# Mutating an antibody Fv against a DUF3969 family protein

The target is a DUF3969 family protein from *Rodentolepis nana*.

Target sequence: MEKTIITEDNGVVLLKDEHLIHFSLFQFYPNITEDPFVMDTVSKASMLALCEWIDYRDINRMINRVGEFEKDFLDAHRSEFADLMDAAETLGFQAFLDVYNSLL

Starting Fv, numbered sequentially along each chain: VH: QVQLVQSGAELKKPGASVKLSCKASGYTFTNNFLSWVKQATGQGLEWIGEILHFKSGTYYNEKFKGRATLTADKSTSTAYMELRSLRSEDSAVYFCARIDLVREDVIWGTGTTVTVSS VL: DIQMTQSPSSLSASVGDRVTITCKASDHIDIYLAWYQQKPGQAPRLLISGASNLVTGVPSRFSGSGTGKDYTLTISSLQPEDFATYYCQQYYEFPKTFGGGTKVEIK

Co-folded model of the target and the binder:
């Protein structure tokens, strides 16, 4: 399944099943699944960064470098990290929040 | 402990209004995924409506549309439900409930009893 | 609106019994079903979301199943603390709707 998201800054993001399974928002609010799905509190940049995190975390876990990836991601996104944490809360992204609540 | 603390019991006459409050404590109130549910004495549960953070909107059960208003104040971590033009069948316990998307759980308030009598 | 028909409306069972409660939706709800427990004088407590996803902290004797319109809550070995009323709720579409409830009495 795919879902087209319109972000607060009128960006367009396509979420696929491998992204959607991480976001409990879509598990509790299936009835607000218009296509495109409007999210007026999450930016395109935040959404793409969270998708990047999902995509690369599994790769780095397979080569036993997940801890380094998690720290590098924080460093690369430090100036906007508060926005990423807010976006993760809005989406119900528990895995992301678990990592960074413990590191911060 | 995360809690939703609701305002105290209300006694109202038909035609009056009531405004119930639901205050979050023990966490930062950054979202308004808040539902309101009615339970009349000895009866089941009835969904009134919900505030959704991600879509700047409020959704109502048509049965209550026009009489119920849901609002929230992030600065005080408090949600409100106002019910206008009260009738005797509005006598019930009113619960607020918050969906915790991260824990995949629902946290319920303590309930407020509203009694409408002449 | 999607109506939820819950059965039985009440039952009596002994400690250790297997209890099954069913909930039928008037239209397809695609596993977007929750089960709640409510004890007298208390707010409801979520047991299961997504038809079968057990909430953290809920005892493993509770399980849910079903798809389409037909859903089941099972208590594999009834305990004294399971005396309560159980409600299903669909959240597939607004308005969210509850079943009429099943009161479980322990002999």
């Amino acid at each position: 399944m795919e879902k087209t998201i319109i972000t607060e800054d009128n960006g367009v993001v396509l979420l696929k099943d491998e992204h959607l399974i991480h976001f409990s928002l879509f598990q509790f609010y299936p009835n607000i699944t218009e296509d495109p799905f409007v999210m007026d509190t999450v930016s395109k940049a935040s959404m793409l960064a969270l998708c990047e995190w999902i995509d690369y975390r599994d790769i780095n876990r397979m080569i036993n470098r997940v801890g380094e990836f998690e720290k590098d991601f924080l460093d690369a996104h430090r100036s906007e990290f508060a926005d990423l944490m807010d976006a993760a809360e809005t989406l119900g992204f528990q895995a992301f929040l678990d990592v960074y609540n413990s590191l911060l | 402990q995360v809690q939703l603390v609701q305002s105290g019991a209300e006694l109202k006459k038909p035609g009056a209004s009531v405004k119930l409050s639901c205050k979050a404590s023990g966490y930062t109130f950054t979202n308004n995924f808040l539902s309101w549910v009615k339970q009349a004495t000895g009866q089941g549960l009835e969904w009134i409506g919900e505030i959704l953070h991600f879509k700047s909107g409020t959704y109502y059960n048509e049965k209550f549309k026009g009489r119920a208003t849901l609002t929230a104040d992030k600065s005080t971590s408090t949600a409100y439900m106002e019910l206008r033009s009260l009738r005797s069948e509005d006598s019930a316990v009113y619960f607020c409930a918050r969906i915790d998307l991260v824990r995949e759980d629902v946290i319920w308030g303590t309930g407020t009893t509203v009694t409408v009598s002449s | 609106d999607i109506q939820m028909t819950q059965s039985p409306s009440s039952l009596s069972a002994s400690v250790g019994d297997r209890v099954t409660i069913t909930c039928k939706a008037s239209d397809h709800i695609d596993i977007y079903l929750a089960w709640y427990q409510q004890k007298p004088g208390q707010a409801p407590r979520l047991l299961i979301s997504g038809a079968s996803n057990l909430v953290t902290g809920v005892p493993s004797r509770f399980s849910g199943s079903g798809t389409g319109k037909d859903y089941t809550l099972t208590i594999s070995s009834l305990q004294p603390e399971d005396f309560a009323t159980y409600y299903c709720q669909q959240y597939y579409e607004f308005p969210k709707t509850f079943g009429g409830g099943t009161k479980v009495e322990i002999k």

All structures and binding effects here are computed, not measured.

## The CDR3 loops and heavy-chain CDR2

Q: What do heavy-chain L101K and light-chain E93Q do to the starting baseline?

A: Predicted affinity falls sharply. In the baseline, heavy-chain L101 lies against target L25, F28 and G92 and makes a backbone hydrogen bond to target S24, while light-chain E93 only grazes target N31. The mutant cannot be placed reliably. A charge in the leucine's nonpolar site is a likely cause, though neither mutation is tested alone.

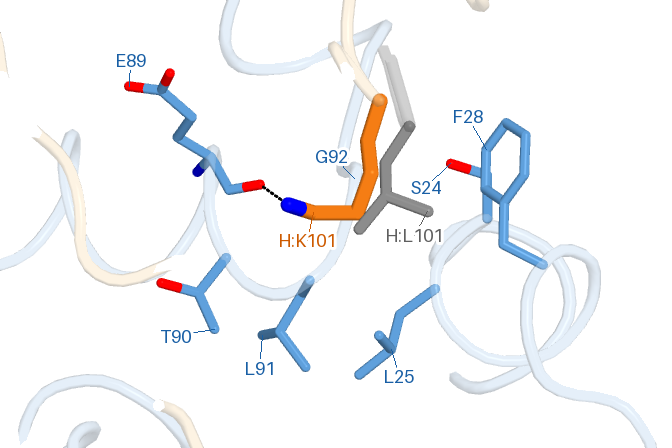
Heavy-chain L101K near target S24, L25, F28 and G92, with the old side chain gray, the new one orange and the target blue. Dashes in these pictures mark polar contacts in a single prediction; some don't hold up in repeat predictions, and the text doesn't count them.

Q: How does heavy-chain S56G fare with light-chain Y91D?

A: Computed binding goes down steeply, and no dependable complex emerges. Glycine lacks the hydroxyl of heavy-chain S56, which hydrogen-bonds to target D40. Aspartate puts a charge where light-chain Y91 rests against target F28 and P30. Either change could be responsible.

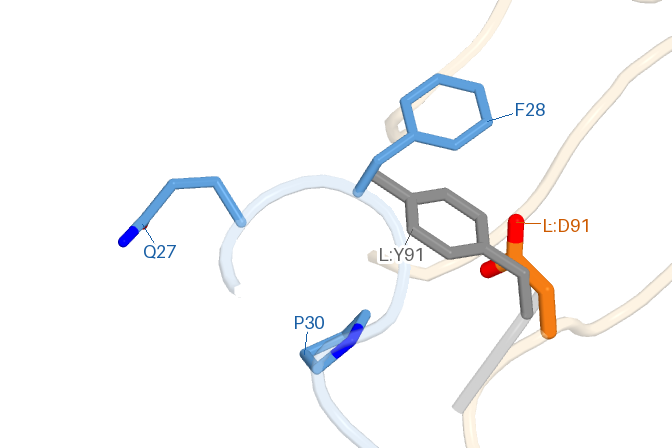
Light-chain Y91D beside target Q27, F28 and P30.

Q: What follows from heavy-chain G57Q?

A: Predicted affinity increases, and this mutant becomes the baseline. Neither residue touches the target steadily. However, heavy-chain K55 now meets target I32 and hydrogen-bonds to the backbone of target V38, and light-chain Y91 gains a backbone hydrogen bond to target N31. Replacing a flexible glycine may settle the loop.

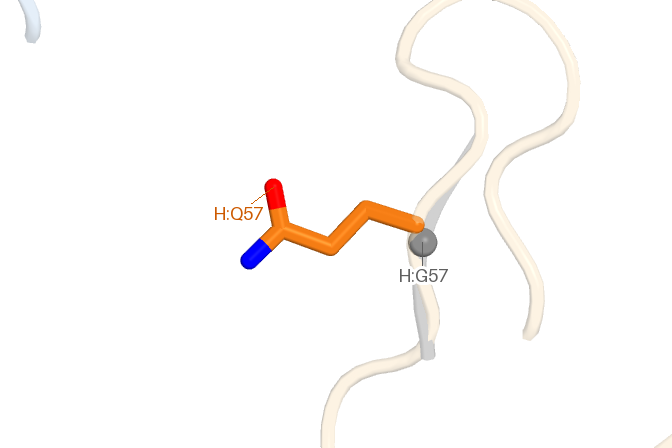
Heavy-chain G57Q, with no target residue near enough to draw.

Q: What happens when heavy-chain L101Y joins light-chain S49H and F94L?

A: The combination is predicted to weaken binding greatly. It alters heavy-chain L101 beside target L25 and F28, light-chain framework S49 on that same F28, and light-chain F94 against target Y29 and N31. Tyrosine may be too bulky for the leucine's site, but the mutant's position is uncertain and the effects cannot be separated.

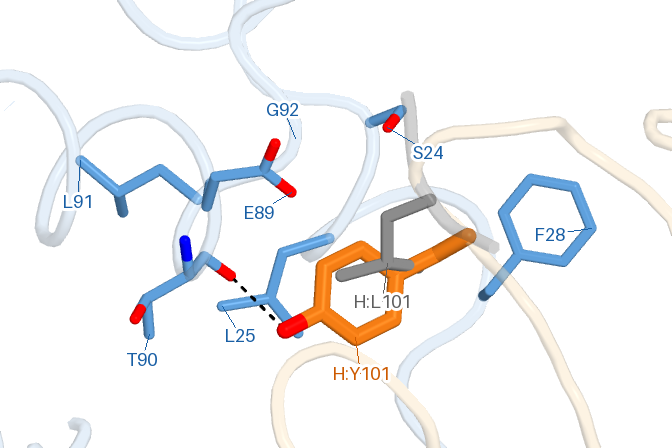
Heavy-chain L101Y among target S24, L25, F28 and G92.

Q: How do heavy-chain H53R, K55I and L101F act together?

A: Predicted affinity decreases markedly, with no trustworthy bound structure. In the baseline, heavy-chain H53 merely brushes target T41, whereas heavy-chain K55 forms a salt bridge with target E34 besides contacting I32 and V38. Isoleucine cannot keep that bridge, and a rigid phenylalanine may fit the leucine's site poorly despite being nonpolar.

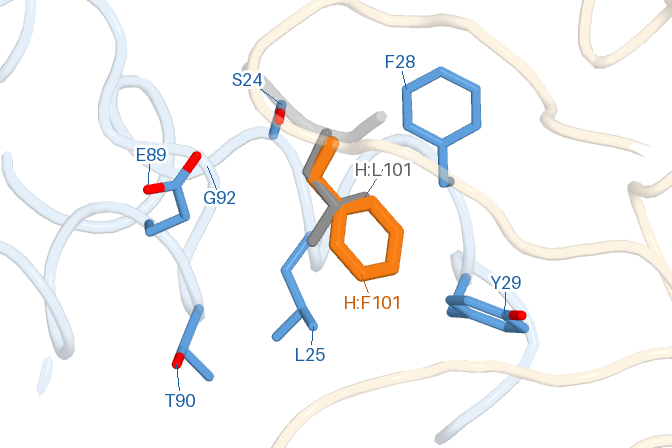
Heavy-chain L101F near target L25, F28 and Y29.

Q: What about heavy-chain L101R and E104L with light-chain E93T?

A: There is a large fall in predicted affinity, and the docking becomes uncertain. Arginine brings bulk and charge to the site by target L25 and F28. Heavy-chain E104 also lies against target S24 and F28, so its replacement may contribute; light-chain E93 is peripheral. Every substitution of heavy-chain L101 accompanies a large loss, but always alongside other mutations.

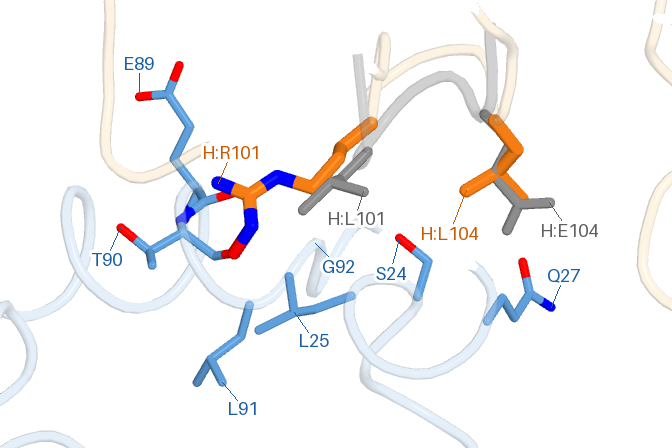
Heavy-chain L101R and E104L near target S24, L25 and Q27.

## Around target Y29 and I32

Q: What is the effect of heavy-chain Y27R, F33Y and I99Y?

A: Computed binding goes down a long way. Heavy-chain Y27 has no lasting target contact, but heavy-chain F33 sits against target L25 and Y29, and heavy-chain I99 against target F28. Enlarging both contact residues may crowd this patch, although there is no reliable mutant structure to confirm it.

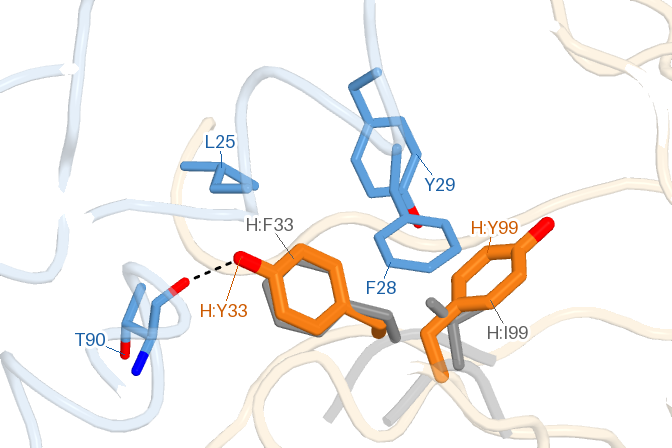
Heavy-chain F33Y and I99Y with target L25, F28, Y29 and T90.

Q: How does heavy-chain L52R compare with the baseline?

A: This mutation alone is predicted to weaken binding severely. The leucine nestles against target Y29 and I32, and with arginine no convincing arrangement is found. A long, charged side chain probably suits these hydrophobic neighbors poorly.

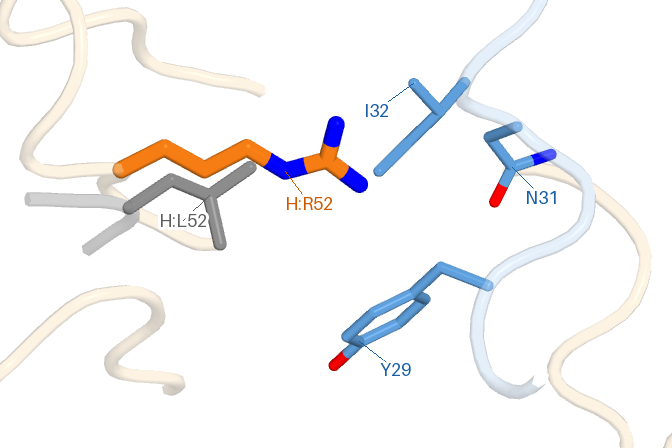
Heavy-chain L52R beside target Y29, N31 and I32.

Q: What does heavy-chain Y59N do?

A: Predicted affinity falls steeply, leaving the binding mode unresolved. The tyrosine only skims target I32, so its contacts do not explain the loss. It may instead support the shape of heavy-chain CDR2.

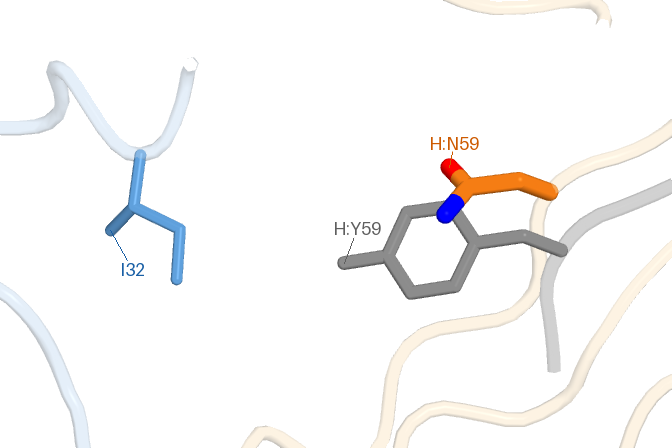
Heavy-chain Y59N near target I32.

## Heavy-chain CDR3

Q: What results from heavy-chain D105N?

A: Computed binding is essentially unchanged, so the baseline still carries only heavy-chain G57Q. Neither aspartate nor asparagine engages the target steadily, which fits the charge mattering little. Heavy-chain H53 gains contact with target T41, without evident benefit.

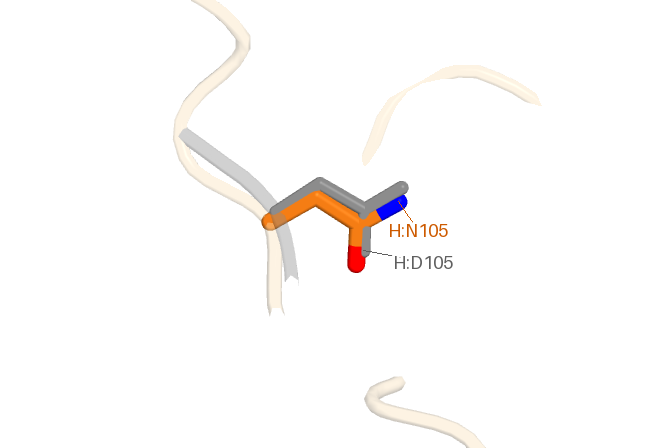
Heavy-chain D105N, with no target residue close enough to show.

## Heavy-chain CDR2 and the CDR1 loops

Q: How does heavy-chain K55L fare?

A: Predicted affinity decreases. Leucine rests against target F37 and V38, but gives up the lysine's contact with I32, salt bridge to E34 and hydrogen bond to the V38 backbone. Light-chain Y91 and F94 also lose contacts with target N31. The new packing, including heavy-chain V102 against target E89, apparently does not compensate.

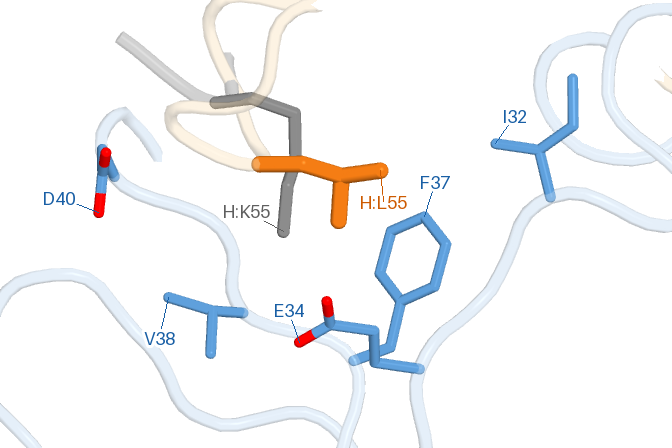
Heavy-chain K55L among target I32, E34, F37 and V38.

Q: And heavy-chain K55I with light-chain D30G?

A: Computed binding goes down. Isoleucine lies against target I32 and F37 without the lysine's polar bonds. Heavy-chain S56 loses its packing against target D40, and light-chain Y91 its backbone hydrogen bond to target N31. Light-chain position 30 has no steady contact before or after, though glycine could loosen its loop.

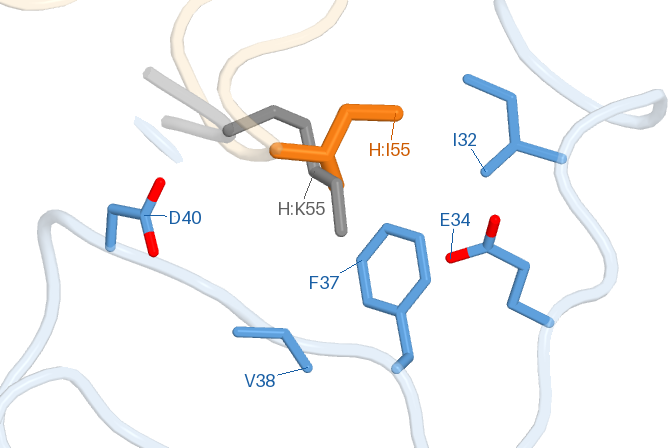
Heavy-chain K55I beside target I32, E34, F37 and D40.

Q: What happens when heavy-chain K55I is paired with heavy-chain F33P?

A: Predicted affinity rises greatly, and both mutations enter the baseline. Proline keeps the contact with target Y29 but not L25, while isoleucine again meets target I32 and F37. Target E89 gains a salt bridge with heavy-chain R98 and packing from heavy-chain V102. Packing is lost between heavy-chain S56 and target D40, and between heavy-chain L101 and target G92.

Since earlier mutants carrying K55I fare worse, the smaller proline may be what lets the heavy chain settle differently. F33P is not tested alone, however, so the gain belongs to the pair.

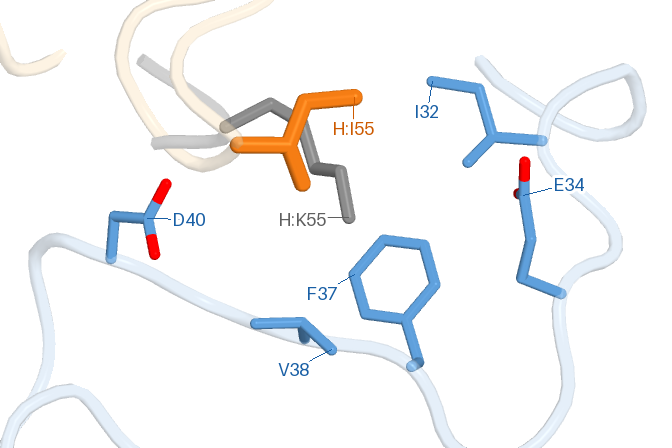
Heavy-chain K55I near target I32, E34, F37 and V38.

## The interface rim and light-chain loops

Q: What do heavy-chain T58I and D105N do with light-chain I31V?

A: They are predicted to strengthen binding, and all three join the baseline. None of these positions holds a steady target contact before or after. Heavy-chain F54 gains packing against target Y29, suggesting an indirect adjustment. D105N alone is neutral on an earlier baseline, and the contacts do not reveal which mutation matters here.

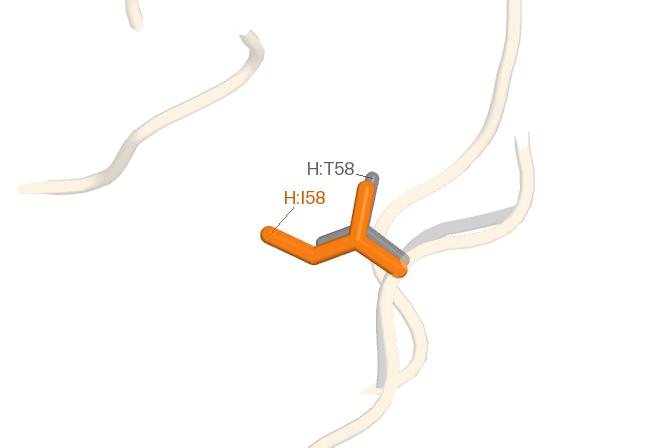
Heavy-chain T58I, with no target residue within drawing range.

Q: What is the outcome of light-chain Y91V?

A: Predicted affinity falls sharply, and the baseline stands. Tyrosine lies against target F28, which the shorter valine scarcely reaches. Target E89 loses its hydrogen bond with heavy-chain N31 and its salt bridge with heavy-chain R98, and now has the like charge of heavy-chain D100 nearby. Heavy-chain E50 also loses packing against target Y29. New contacts, heavy-chain T28 with target D86 and heavy-chain Y59 with target I32, suggest that the whole Fv shifts without the ring.

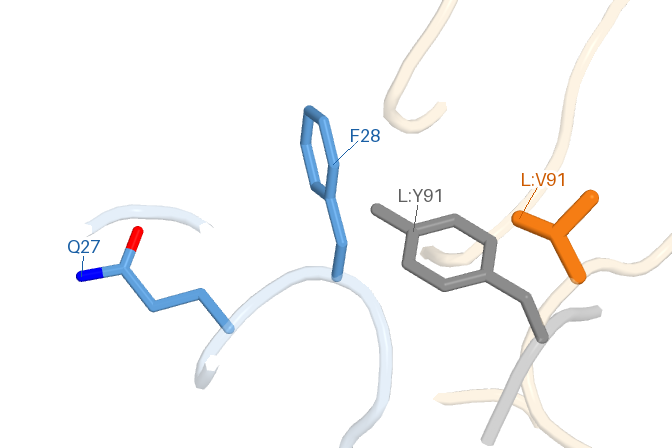
Light-chain Y91V beside target Q27 and F28.

## The whole interface

The best design carries heavy-chain F33P, K55I, G57Q, T58I and D105N with light-chain I31V. Its predicted affinity is far above that of the start, and its interface is modelled with confidence.

Final sequence: VH: QVQLVQSGAELKKPGASVKLSCKASGYTFTNNPLSWVKQATGQGLEWIGEILHFISQIYYNEKFKGRATLTADKSTSTAYMELRSLRSEDSAVYFCARIDLVRENVIWGTGTTVTVSS VL: DIQMTQSPSSLSASVGDRVTITCKASDHIDVYLAWYQQKPGQAPRLLISGASNLVTGVPSRFSGSGTGKDYTLTISSLQPEDFATYYCQQYYEFPKTFGGGTKVEIK

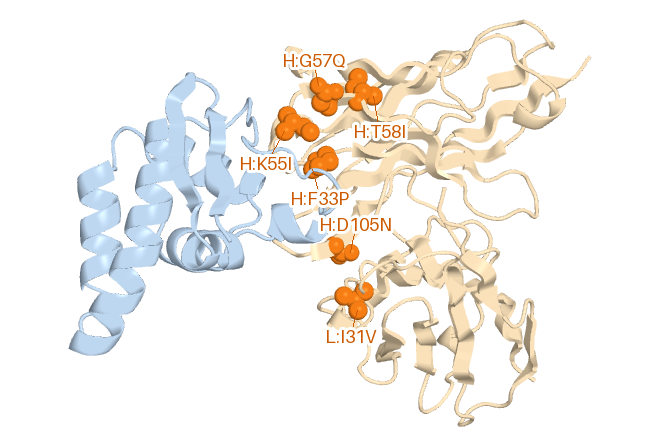
The final complex, with the target pale blue, the binder pale orange and side chains that differ from the start as orange spheres.

The predictions favor nonpolar and aromatic cover for target L25, F28, Y29, I32 and F37. That means leucines at heavy-chain 52 and 101, and rings at heavy-chain 54 and light-chain 91 and 94. Compact heavy-chain P33 and nonpolar I55 are favored as a pair.

Polar partners complete the modelled interface. Heavy-chain E50 hydrogen-bonds to target Y29, and heavy-chain S56 and the F54 backbone to target D40. Heavy-chain N31 bonds to target D86, E89 and T90, while heavy-chain R98 supplies a positive charge for target E89. Away from close contact, the predictions prefer glutamine to glycine at heavy-chain 57 and tyrosine to asparagine at heavy-chain 59.

They argue against arginine at heavy-chain 52, a small side chain at light-chain 91, and trading heavy-chain K55 for a nonpolar residue on its own. Charged or aromatic replacements for heavy-chain L101 also look unfavorable, though that evidence comes only from combined mutations.